# A nanobody against a betaproteobacterial sensor histidine kinase

A tyrosine on a target helix was the most distinctive residue of the site, offering both a ring to pack against and a hydroxyl for hydrogen bonding. The target was a sensor histidine kinase from Betaproteobacteria, possibly a single domain of it. Every structure and binding outcome described here was predicted by computation, and none was measured.

Target sequence: MNIRRNHLRRHWQAGEAGPLHRFGDVEVDLSRRIVSRGSVEIHLTQIEYRLLAVMLANSGKVLTHRYLIREVWGPGHSEQGHYLRIYVGRLRQKLEMDPTQPQHILTETGVGYRFQS

Starting nanobody: QVQLVESGGGLVQPGGSLRLSCAASRSIFRSYIWGWYRQAPGKERESVASHDNPRYTYYADSVKGRFTISRDNAKNTVYLQMNSLKPEDTAVYYCTTFDVDTERMSWGQGTQVTVSS

The predicted pose of the binder on its target:
Amino acid sequence: MNIRRNHLRRHWQAGEAGPLHRFGDVEVDLSRRIVSRGSVEIHLTQIEYRLLAVMLANSGKVLTHRYLIREVWGPGHSEQGHYLRIYVGRLRQKLEMDPTQPQHILTETGVGYRFQS
Amino acid sequence: QVQLVESGGGLVQPGGSLRLSCAASRSIFRSYIWGWYRQAPGKERESVASHDNPRYTYYADSVKGRFTISRDNAKNTVYLQMNSLKPEDTAVYYCTTFDVDTERMSWGQGTQVTVSS
Repeated sequence: MNIRRNHLRRHWQAGEAGPLHRFGDVEVDLSRRIVSRGSVEIHLTQIEYRLLAVMLANSGKVLTHRYLIREVWGPGHSEQGHYLRIYVGRLRQKLEMDPTQPQHILTETGVGYRFQS
Repeated sequence: QVQLVESGGGLVQPGGSLRLSCAASRSIFRSYIWGWYRQAPGKERESVASHDNPRYTYYADSVKGRFTISRDNAKNTVYLQMNSLKPEDTAVYYCTTFDVDTERMSWGQGTQVTVSS
């Protein structure tokens, strides 16, 4: 048994924030900050990556516009709701099989967004 | 990188109109978000309107129905038509662009709008 694997077990139980995430044909390695589709690396900007990471850390939860703006752009940026819509669309274009019918990065109308595997 | 030059500000009576213009120093093929911000004396800078190509236009609640943002890609120019002006619209107005690929914001020098009886 590899001793390093025992240390990694401790960390995967600290909530849903483990280092490796998969959905559809996408793989995200949070420890290396690498996103790929079918083994091809996909470039995300800093804001795109931060938005994705926040959503992955809260898988299954409805995240309000206000919460997402604060986590991605910081406190005091409440007017960035327009930008949030743009960046969700850009993530869908890069990561969804059909961006017009998203299966993972979902809109909760009037509230915000939700990620599901 | 991109230089923005505003024009069209000035002094106007309440109920009057102004049209602000903002010209970019070079052709922008992929600038996604043009915007207008304003800052009144003693207040924080606030977003007034923004426009991405071609699907979404944001307006602050305080200006909805009175202000219209528009864009002429051939002239690398964005406009802010301001109607039914009120004293509370008095501010320095800034043109902005946000490049969603580099995530850099560019600002103009600002143009003063004063609404006074």

Numbering runs sequentially along each chain, without an antibody scheme. That tyrosine, Tyr87, shared the site with target His82, Tyr83, Arg85, Ile86 and Arg90, and with a stretch from Thr45 to Ile47. Replaced residues always belong to the nanobody, and their contact partners to the target. Each trial modified the current lead, initially the starting design, and replacements were carried forward only where stated.

## CDR3 and CDR1 around target Tyr87

In trial 1, the variant with methionine in place of Glu103 was predicted to be a far weaker binder than the current lead. Glu103, in CDR3, had hydrogen-bonded to Thr45, Tyr87 and the backbone of Gln46 and Ile47. The variant had no reliable pose, probably because methionine cannot substitute for a carboxylate in that network.

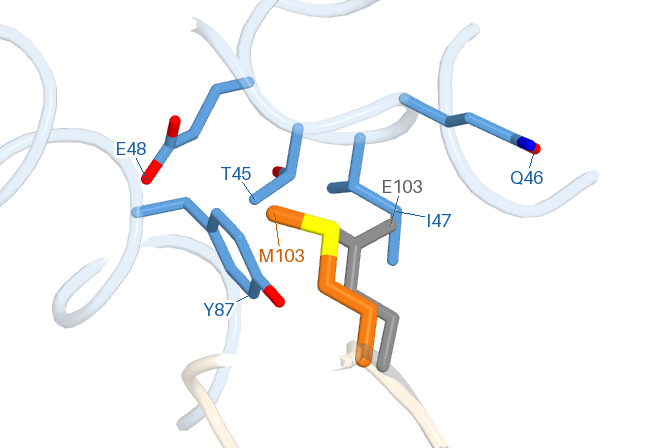
Methionine (orange) in place of Glu103 (gray), laid onto the earlier pose, with target Thr45, Gln46, Ile47 and Tyr87 in blue. Here and below, any dashes link polar atoms that lie close in one sampled model; some don't hold up in repeat predictions, and the text doesn't count them.

Should valine in place of Ile33 and leucine in place of Val100 be adopted, trial 2 predicted, the target would be held more tightly. In CDR1, Val33 kept Tyr83 but lost His82 and Ile86. Val100 had packed against Arg90 and made a backbone hydrogen bond to Tyr87, whereas Leu100 lay across Ile86, Tyr87 and Arg90. Nanobody Tyr56 also reached Ile86. Broader nonpolar coverage may have helped, though neither replacement was isolated. Both were carried forward.

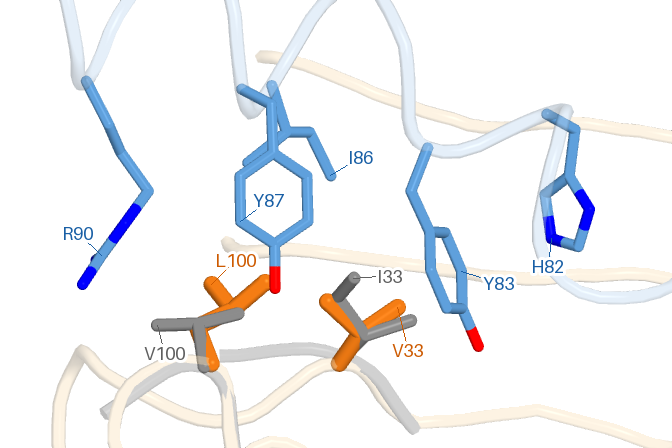
Leucine in place of Val100 and valine in place of Ile33, with target Tyr83, Ile86, Tyr87 and Arg90.

What aspartate in place of Glu103 produced in trial 3 was weaker predicted binding. The shorter acid preserved the hydrogen-bond network, and the backbone of nanobody Leu100 gained a bond to Arg90. However, residue 103 no longer packed against Tyr87, which may have been the cost in this setting.

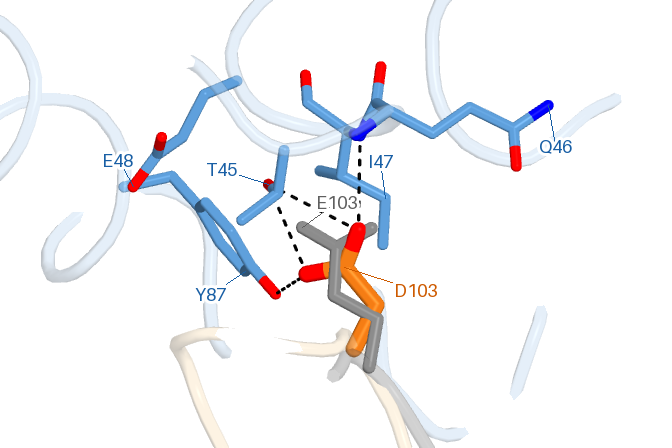
Aspartate in place of Glu103, with target Thr45, Gln46, Ile47 and Tyr87.

## CDR2 and CDR3 along the target helix

In trial 4, leucine in place of Asp52 was set against the current lead, and its predicted binding was superior. This CDR2 aspartate had initially formed a salt bridge with Arg85, but by now only rested against Ile86. Leucine made the same contact, presumably without the cost of shielding a charge from water beside a nonpolar side chain. It was carried forward.

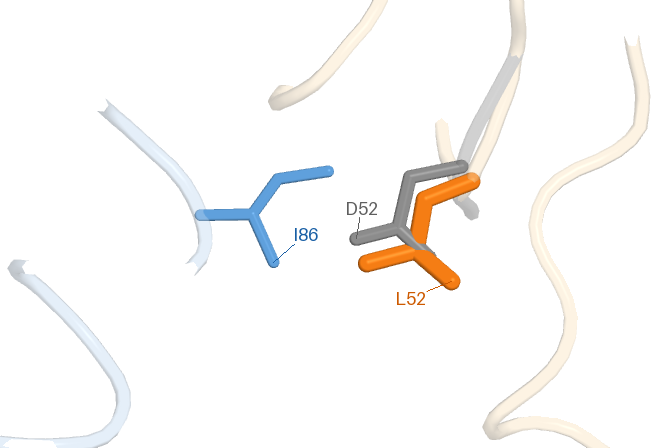
Leucine in place of Asp52, with target Ile86.

With histidine in place of Tyr56 and phenylalanine in place of Leu100, the trial 5 variant was modelled as a much weaker binder. His56 retained Ile86 but lost Arg85, as did the backbone hydrogen bond from nanobody Arg55. Phe100 added Tyr83 to the leucine's packing partners but lacked its backbone bond to Tyr87. Either replacement could have been responsible.

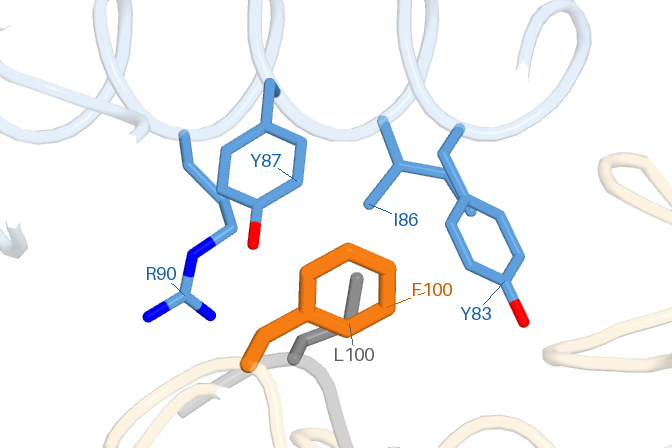
Phenylalanine in place of Leu100, with target Tyr83, Ile86, Tyr87 and Arg90.

Were arginine in place of Ser50, serine in place of Arg55 and valine in place of Leu100 adopted, as in trial 6, the target was expected to be held far more weakly. No dependable pose emerged. Ser50 had hydrogen-bonded to His82, where a long cation might not fit, and valine offered less reach across the helix. Arg55 had bonded through its backbone, which serine could in principle also do.

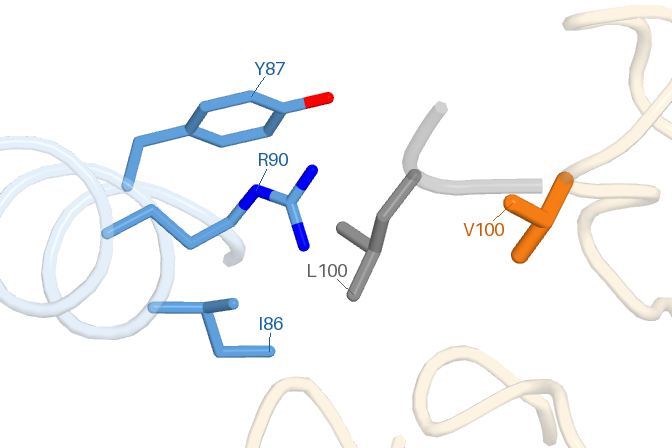
Valine in place of Leu100, laid onto the earlier pose, with target Ile86, Tyr87 and Arg90.

Trial 7 put asparagine in place of Ser50, lysine in place of Tyr56 and alanine in place of Glu103, producing much weaker computed binding. The variant could not be placed with confidence. Removing the carboxylate at 103 was a plausible cause, given trial 1, but lysine also substituted a positive charge for the ring beside Arg85.

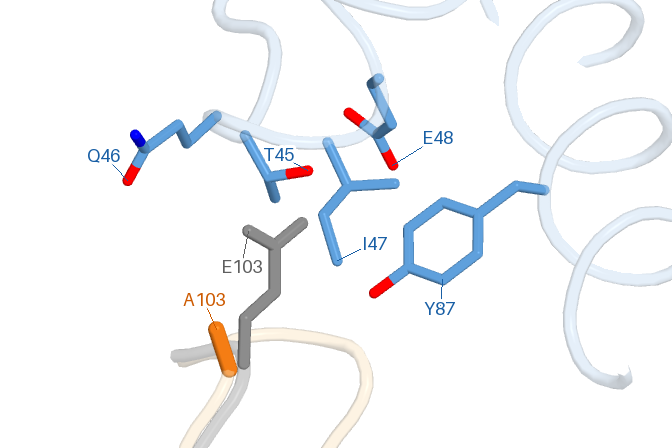
Alanine in place of Glu103, laid onto the earlier pose, with target Thr45, Gln46, Ile47 and Tyr87.

Trial 8 compared glutamate in place of Ser50, glycine in place of Phe98 and glutamate in place of Asp101 with the current lead, and predicted binding was far inferior. The pose was again uncertain. Glycine removed the side chain that had packed against Tyr83 and Tyr87, while the glutamates altered the partners of His82 and of the Arg90 salt bridge. Their separate effects were unknown.

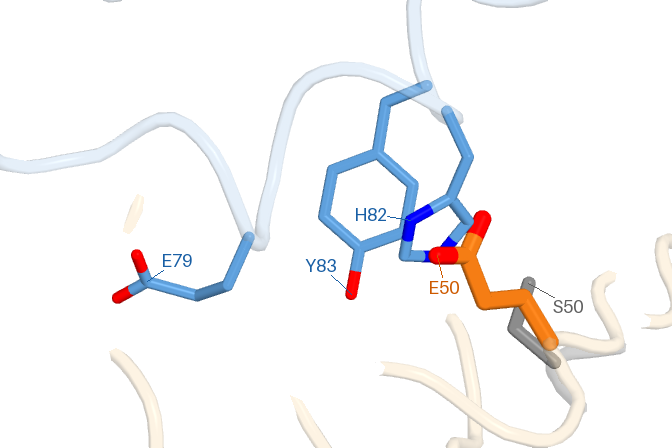
Glutamate in place of Ser50, laid onto the earlier pose, with target Glu79, His82 and Tyr83.

## CDR3 beside target Thr45 and Tyr83

In trial 9, aspartate in place of Glu103, now alongside Leu52, made a far weaker predicted binder. As in trial 3, the hydrogen bonds survived while packing against Tyr87 disappeared. The contacts did not explain why the penalty was larger this time.

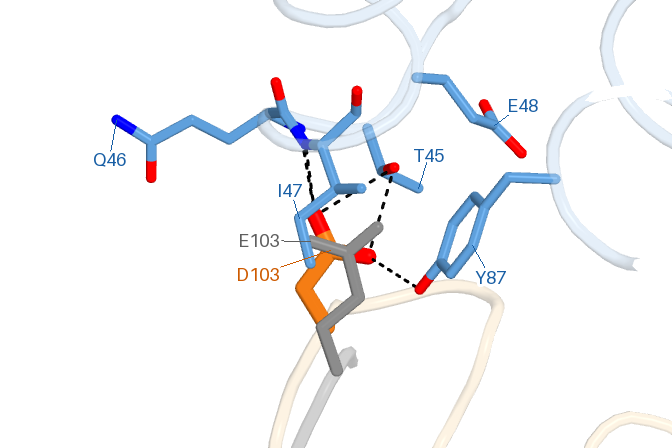
Aspartate in place of Glu103, with target Thr45, Gln46, Ile47 and Tyr87.

Should leucine in place of Phe98, aspartate in place of Glu103 and glutamate in place of Arg104 be adopted together, trial 10 predicted, the target would be held more tightly. Leu98 preserved the packing against Tyr83 and Tyr87, and residue 104 made no lasting contact before or after. This time Asp103 kept both its hydrogen bonds and its packing against Tyr87, while Tyr37 of the nanobody framework gained a hydrogen bond to Tyr83. The smaller residue at 98 may have let the loop settle closer, allowing the shorter acid to fit. All three replacements were carried forward.

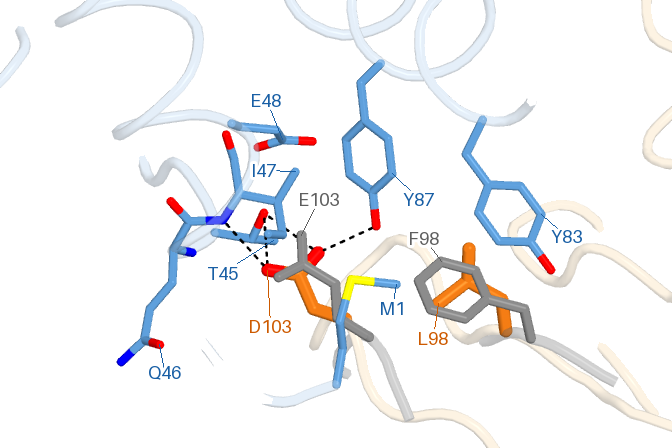
Aspartate in place of Glu103 and leucine in place of Phe98, with target Thr45, Ile47, Tyr83 and Tyr87.

What tryptophan in place of Met105 produced in trial 11 was much weaker modelled binding. Methionine had only grazed Tyr83, and tryptophan packed against it. The pose shifted, however, and nanobody Leu98 and Arg55 lost their contacts with Tyr87 and Arg85, respectively. The bulky ring apparently gained its contact by displacing the rest of the interface.

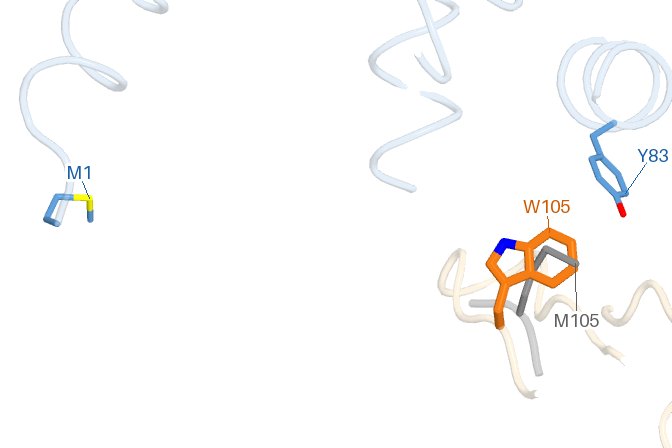
Tryptophan in place of Met105, with target Met1 and Tyr83.

In trial 12, aspartate in place of Pro54, valine in place of Leu100 and leucine in place of Asp103 were set against the current lead, and computed binding was far inferior. No credible pose was found. Pro54 had made no stable contact, so the likelier causes were the shorter side chain at 100 and a nonpolar residue facing the hydrogen-bond donors around Thr45.

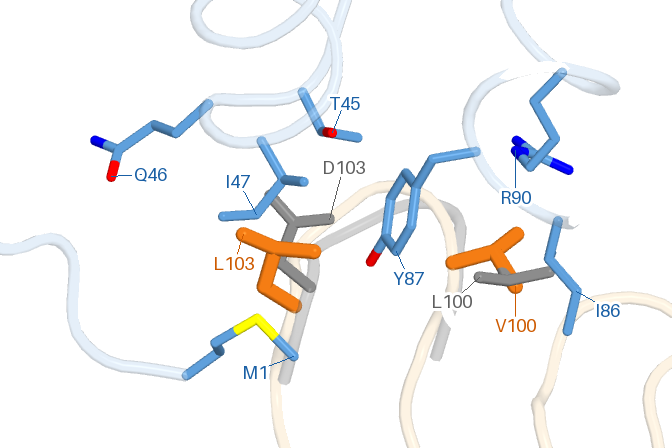
Leucine in place of Asp103 and valine in place of Leu100, laid onto the earlier pose, with target Thr45, Ile47, Tyr87 and Arg90.

## The surroundings of target His82

With threonine in place of Tyr58 and tryptophan in place of Glu104, the trial 13 variant was predicted to be a far weaker binder. Tyr58, in CDR2, had packed against His82. The variant adopted a different pose, in which Thr58 hydrogen-bonded to Gln93, while residue 104 still had no consistent partner. The tyrosine ring may therefore have helped to orient the nanobody.

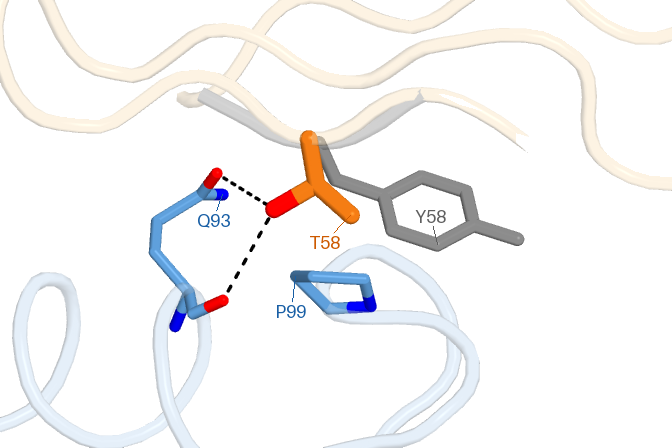
Threonine in place of Tyr58, with the old binder laid onto the new pose, beside target Gln93 and Pro99.

Were glycine in place of Ser50, arginine in place of Tyr58 and alanine in place of Glu104 adopted, as in trial 14, the target was expected to be held much more weakly. Glycine gave up the hydrogen bond to His82, although Arg58 both bonded to and packed against that histidine. Residue 104 remained out of contact. Nanobody Tyr37 and Ser47 gained contacts with the Glu79 backbone and His82, respectively, so contacts alone did not account for the decline.

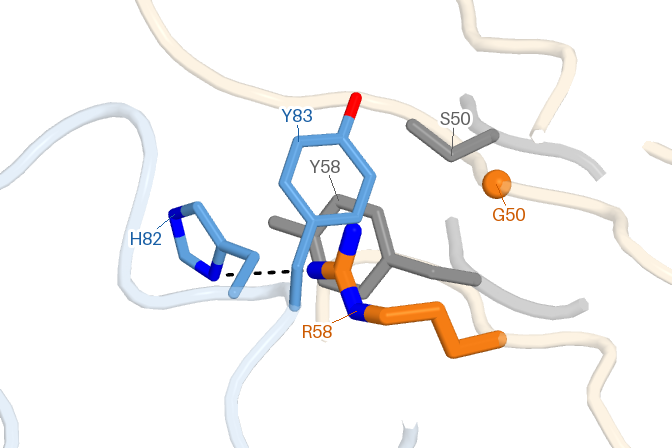
Arginine in place of Tyr58 and glycine in place of Ser50, with target His82 and Tyr83.

Trial 15 put glycine in place of Tyr58, tyrosine in place of Leu98 and alanine in place of Leu100, producing far weaker predicted binding. The variant had no trustworthy pose. Glycine and alanine stripped away side chains that had covered His82, Ile86, Tyr87 and Arg90, while tyrosine may have crowded the space beside Tyr83.

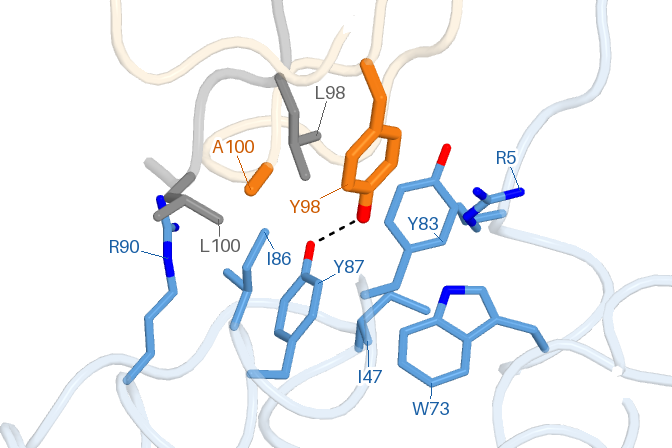
Alanine in place of Leu100 and tyrosine in place of Leu98, with target Tyr83, Ile86, Tyr87 and Arg90.

Trial 16 compared phenylalanine in place of Ser50 and methionine in place of Tyr58 with the current lead, and modelled binding was much inferior. Phe50 exchanged the hydrogen bond to His82 for packing against His82 and Ile86. Met58 left the histidine and only brushed Arg85. His82 seemed better served by a small polar partner together with a ring at 58.

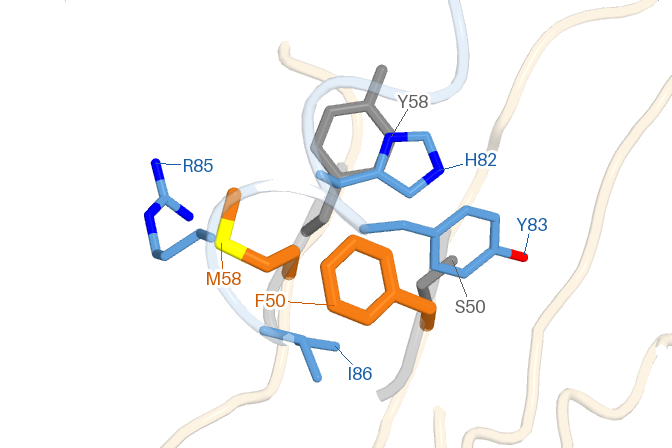
Phenylalanine in place of Ser50 and methionine in place of Tyr58, with target His82, Arg85 and Ile86.

## The surroundings of target Arg85 and Arg90

In trial 17, alanine in place of Thr57 and glutamate in place of Leu100 made a far weaker predicted binder. The pose was unresolved. Thr57 had made only marginal contact with Arg85, which pointed toward position 100. Although Arg90 was nearby, a carboxylate there probably matched the nonpolar surfaces of Ile86 and Tyr87 poorly.

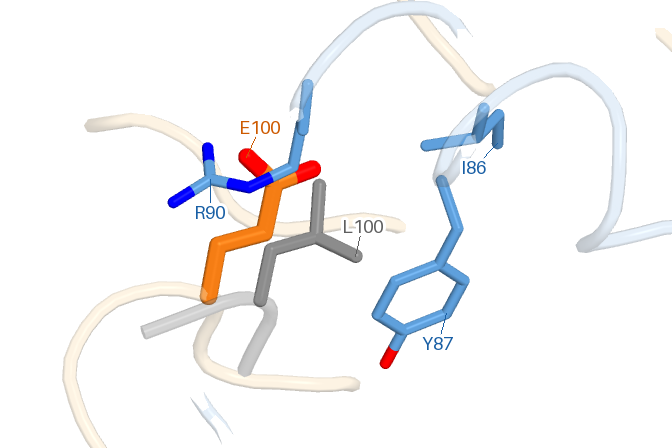
Glutamate in place of Leu100, laid onto the earlier pose, with target Ile86, Tyr87 and Arg90.

Should glutamate in place of Tyr56 and isoleucine in place of Leu98 be adopted, trial 18 predicted, the target would be held more weakly. Glu56 formed a salt bridge with Arg85 but gave up the ring's packing against Arg85 and Ile86. Ile98 kept Tyr83 and lost Tyr87. Nanobody Leu52 gained Tyr83, while nanobody Arg55 lost its backbone bond to Arg85. The new charge pair apparently did not repay these losses.

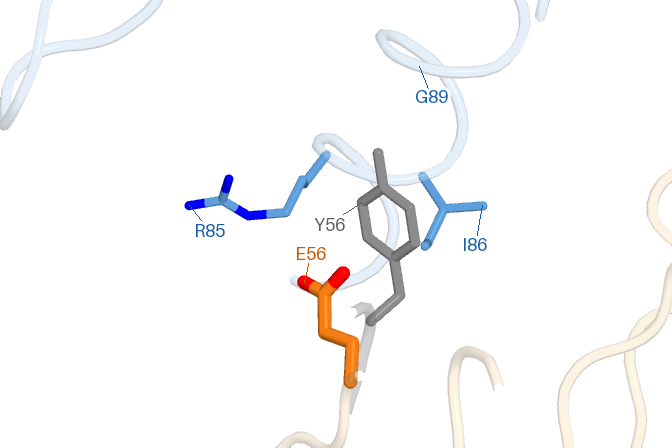
Glutamate in place of Tyr56, with target Arg85, Ile86 and Gly89.

What arginine in place of Tyr56 produced in trial 19 was weaker computed binding. Arg56 still packed against Arg85, but brought like charges together and lost Ile86. Nanobody Leu52 again gained Tyr83, and the backbone bond from nanobody Arg55 again disappeared. Since histidine and glutamate variants also lost that bond, tyrosine probably helped to position this part of CDR2.

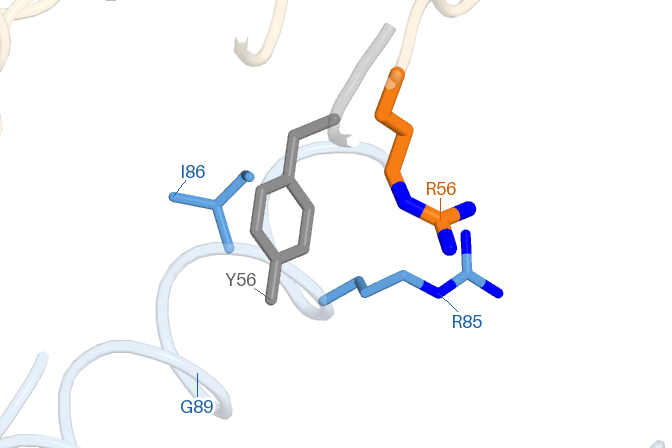
Arginine in place of Tyr56, with target Arg85, Ile86 and Gly89.

## The interface as a whole

The best design came from trial 10 and carried Val33, Leu52, Leu98, Leu100, Asp103 and Glu104. It was predicted to bind far better than the starting nanobody, with a confidently modelled interface.

Final nanobody: QVQLVESGGGLVQPGGSLRLSCAASRSIFRSYVWGWYRQAPGKERESVASHLNPRYTYYADSVKGRFTISRDNAKNTVYLQMNSLKPEDTAVYYCTTLDLDTDEMSWGQGTQVTVSS

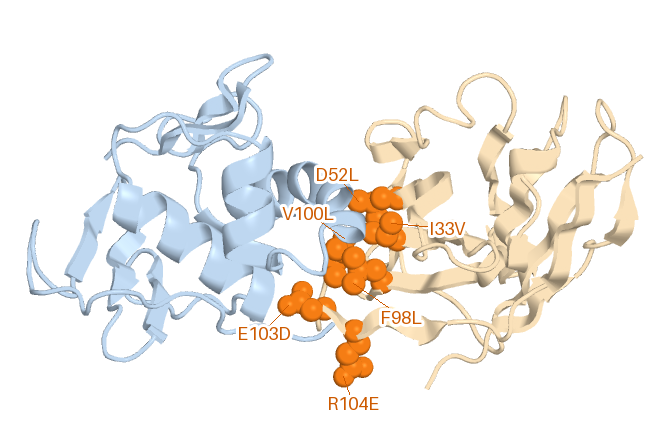
The whole final complex, with the target in pale blue, the nanobody in pale orange and side chains that differ from the start as orange spheres.

The predictions favored a carboxylate at nanobody position 103, hydrogen-bonded to target Thr45, Tyr87 and the backbone of Gln46 and Ile47. Glutamate served alongside Phe98, whereas aspartate was favored only together with Leu98 and Glu104. They also favored medium-sized aliphatic side chains at 33, 52, 98 and 100, covering target Tyr83, Ile86 and Tyr87. Around this core, the preferred design kept Ser50 and Tyr58 against target His82, Tyr56 against target Arg85 and Ile86, and Asp101 paired with target Arg90.

Single replacements argued against methionine at 103, tryptophan at 105 and arginine at 56. Combined replacements suggested, less firmly, avoiding charge or reduced size at 100 and any loss of Ser50 or Tyr58. Overall, the predictions favored preserving the polar anchor and snug nonpolar packing over adding bulk or new charge pairs.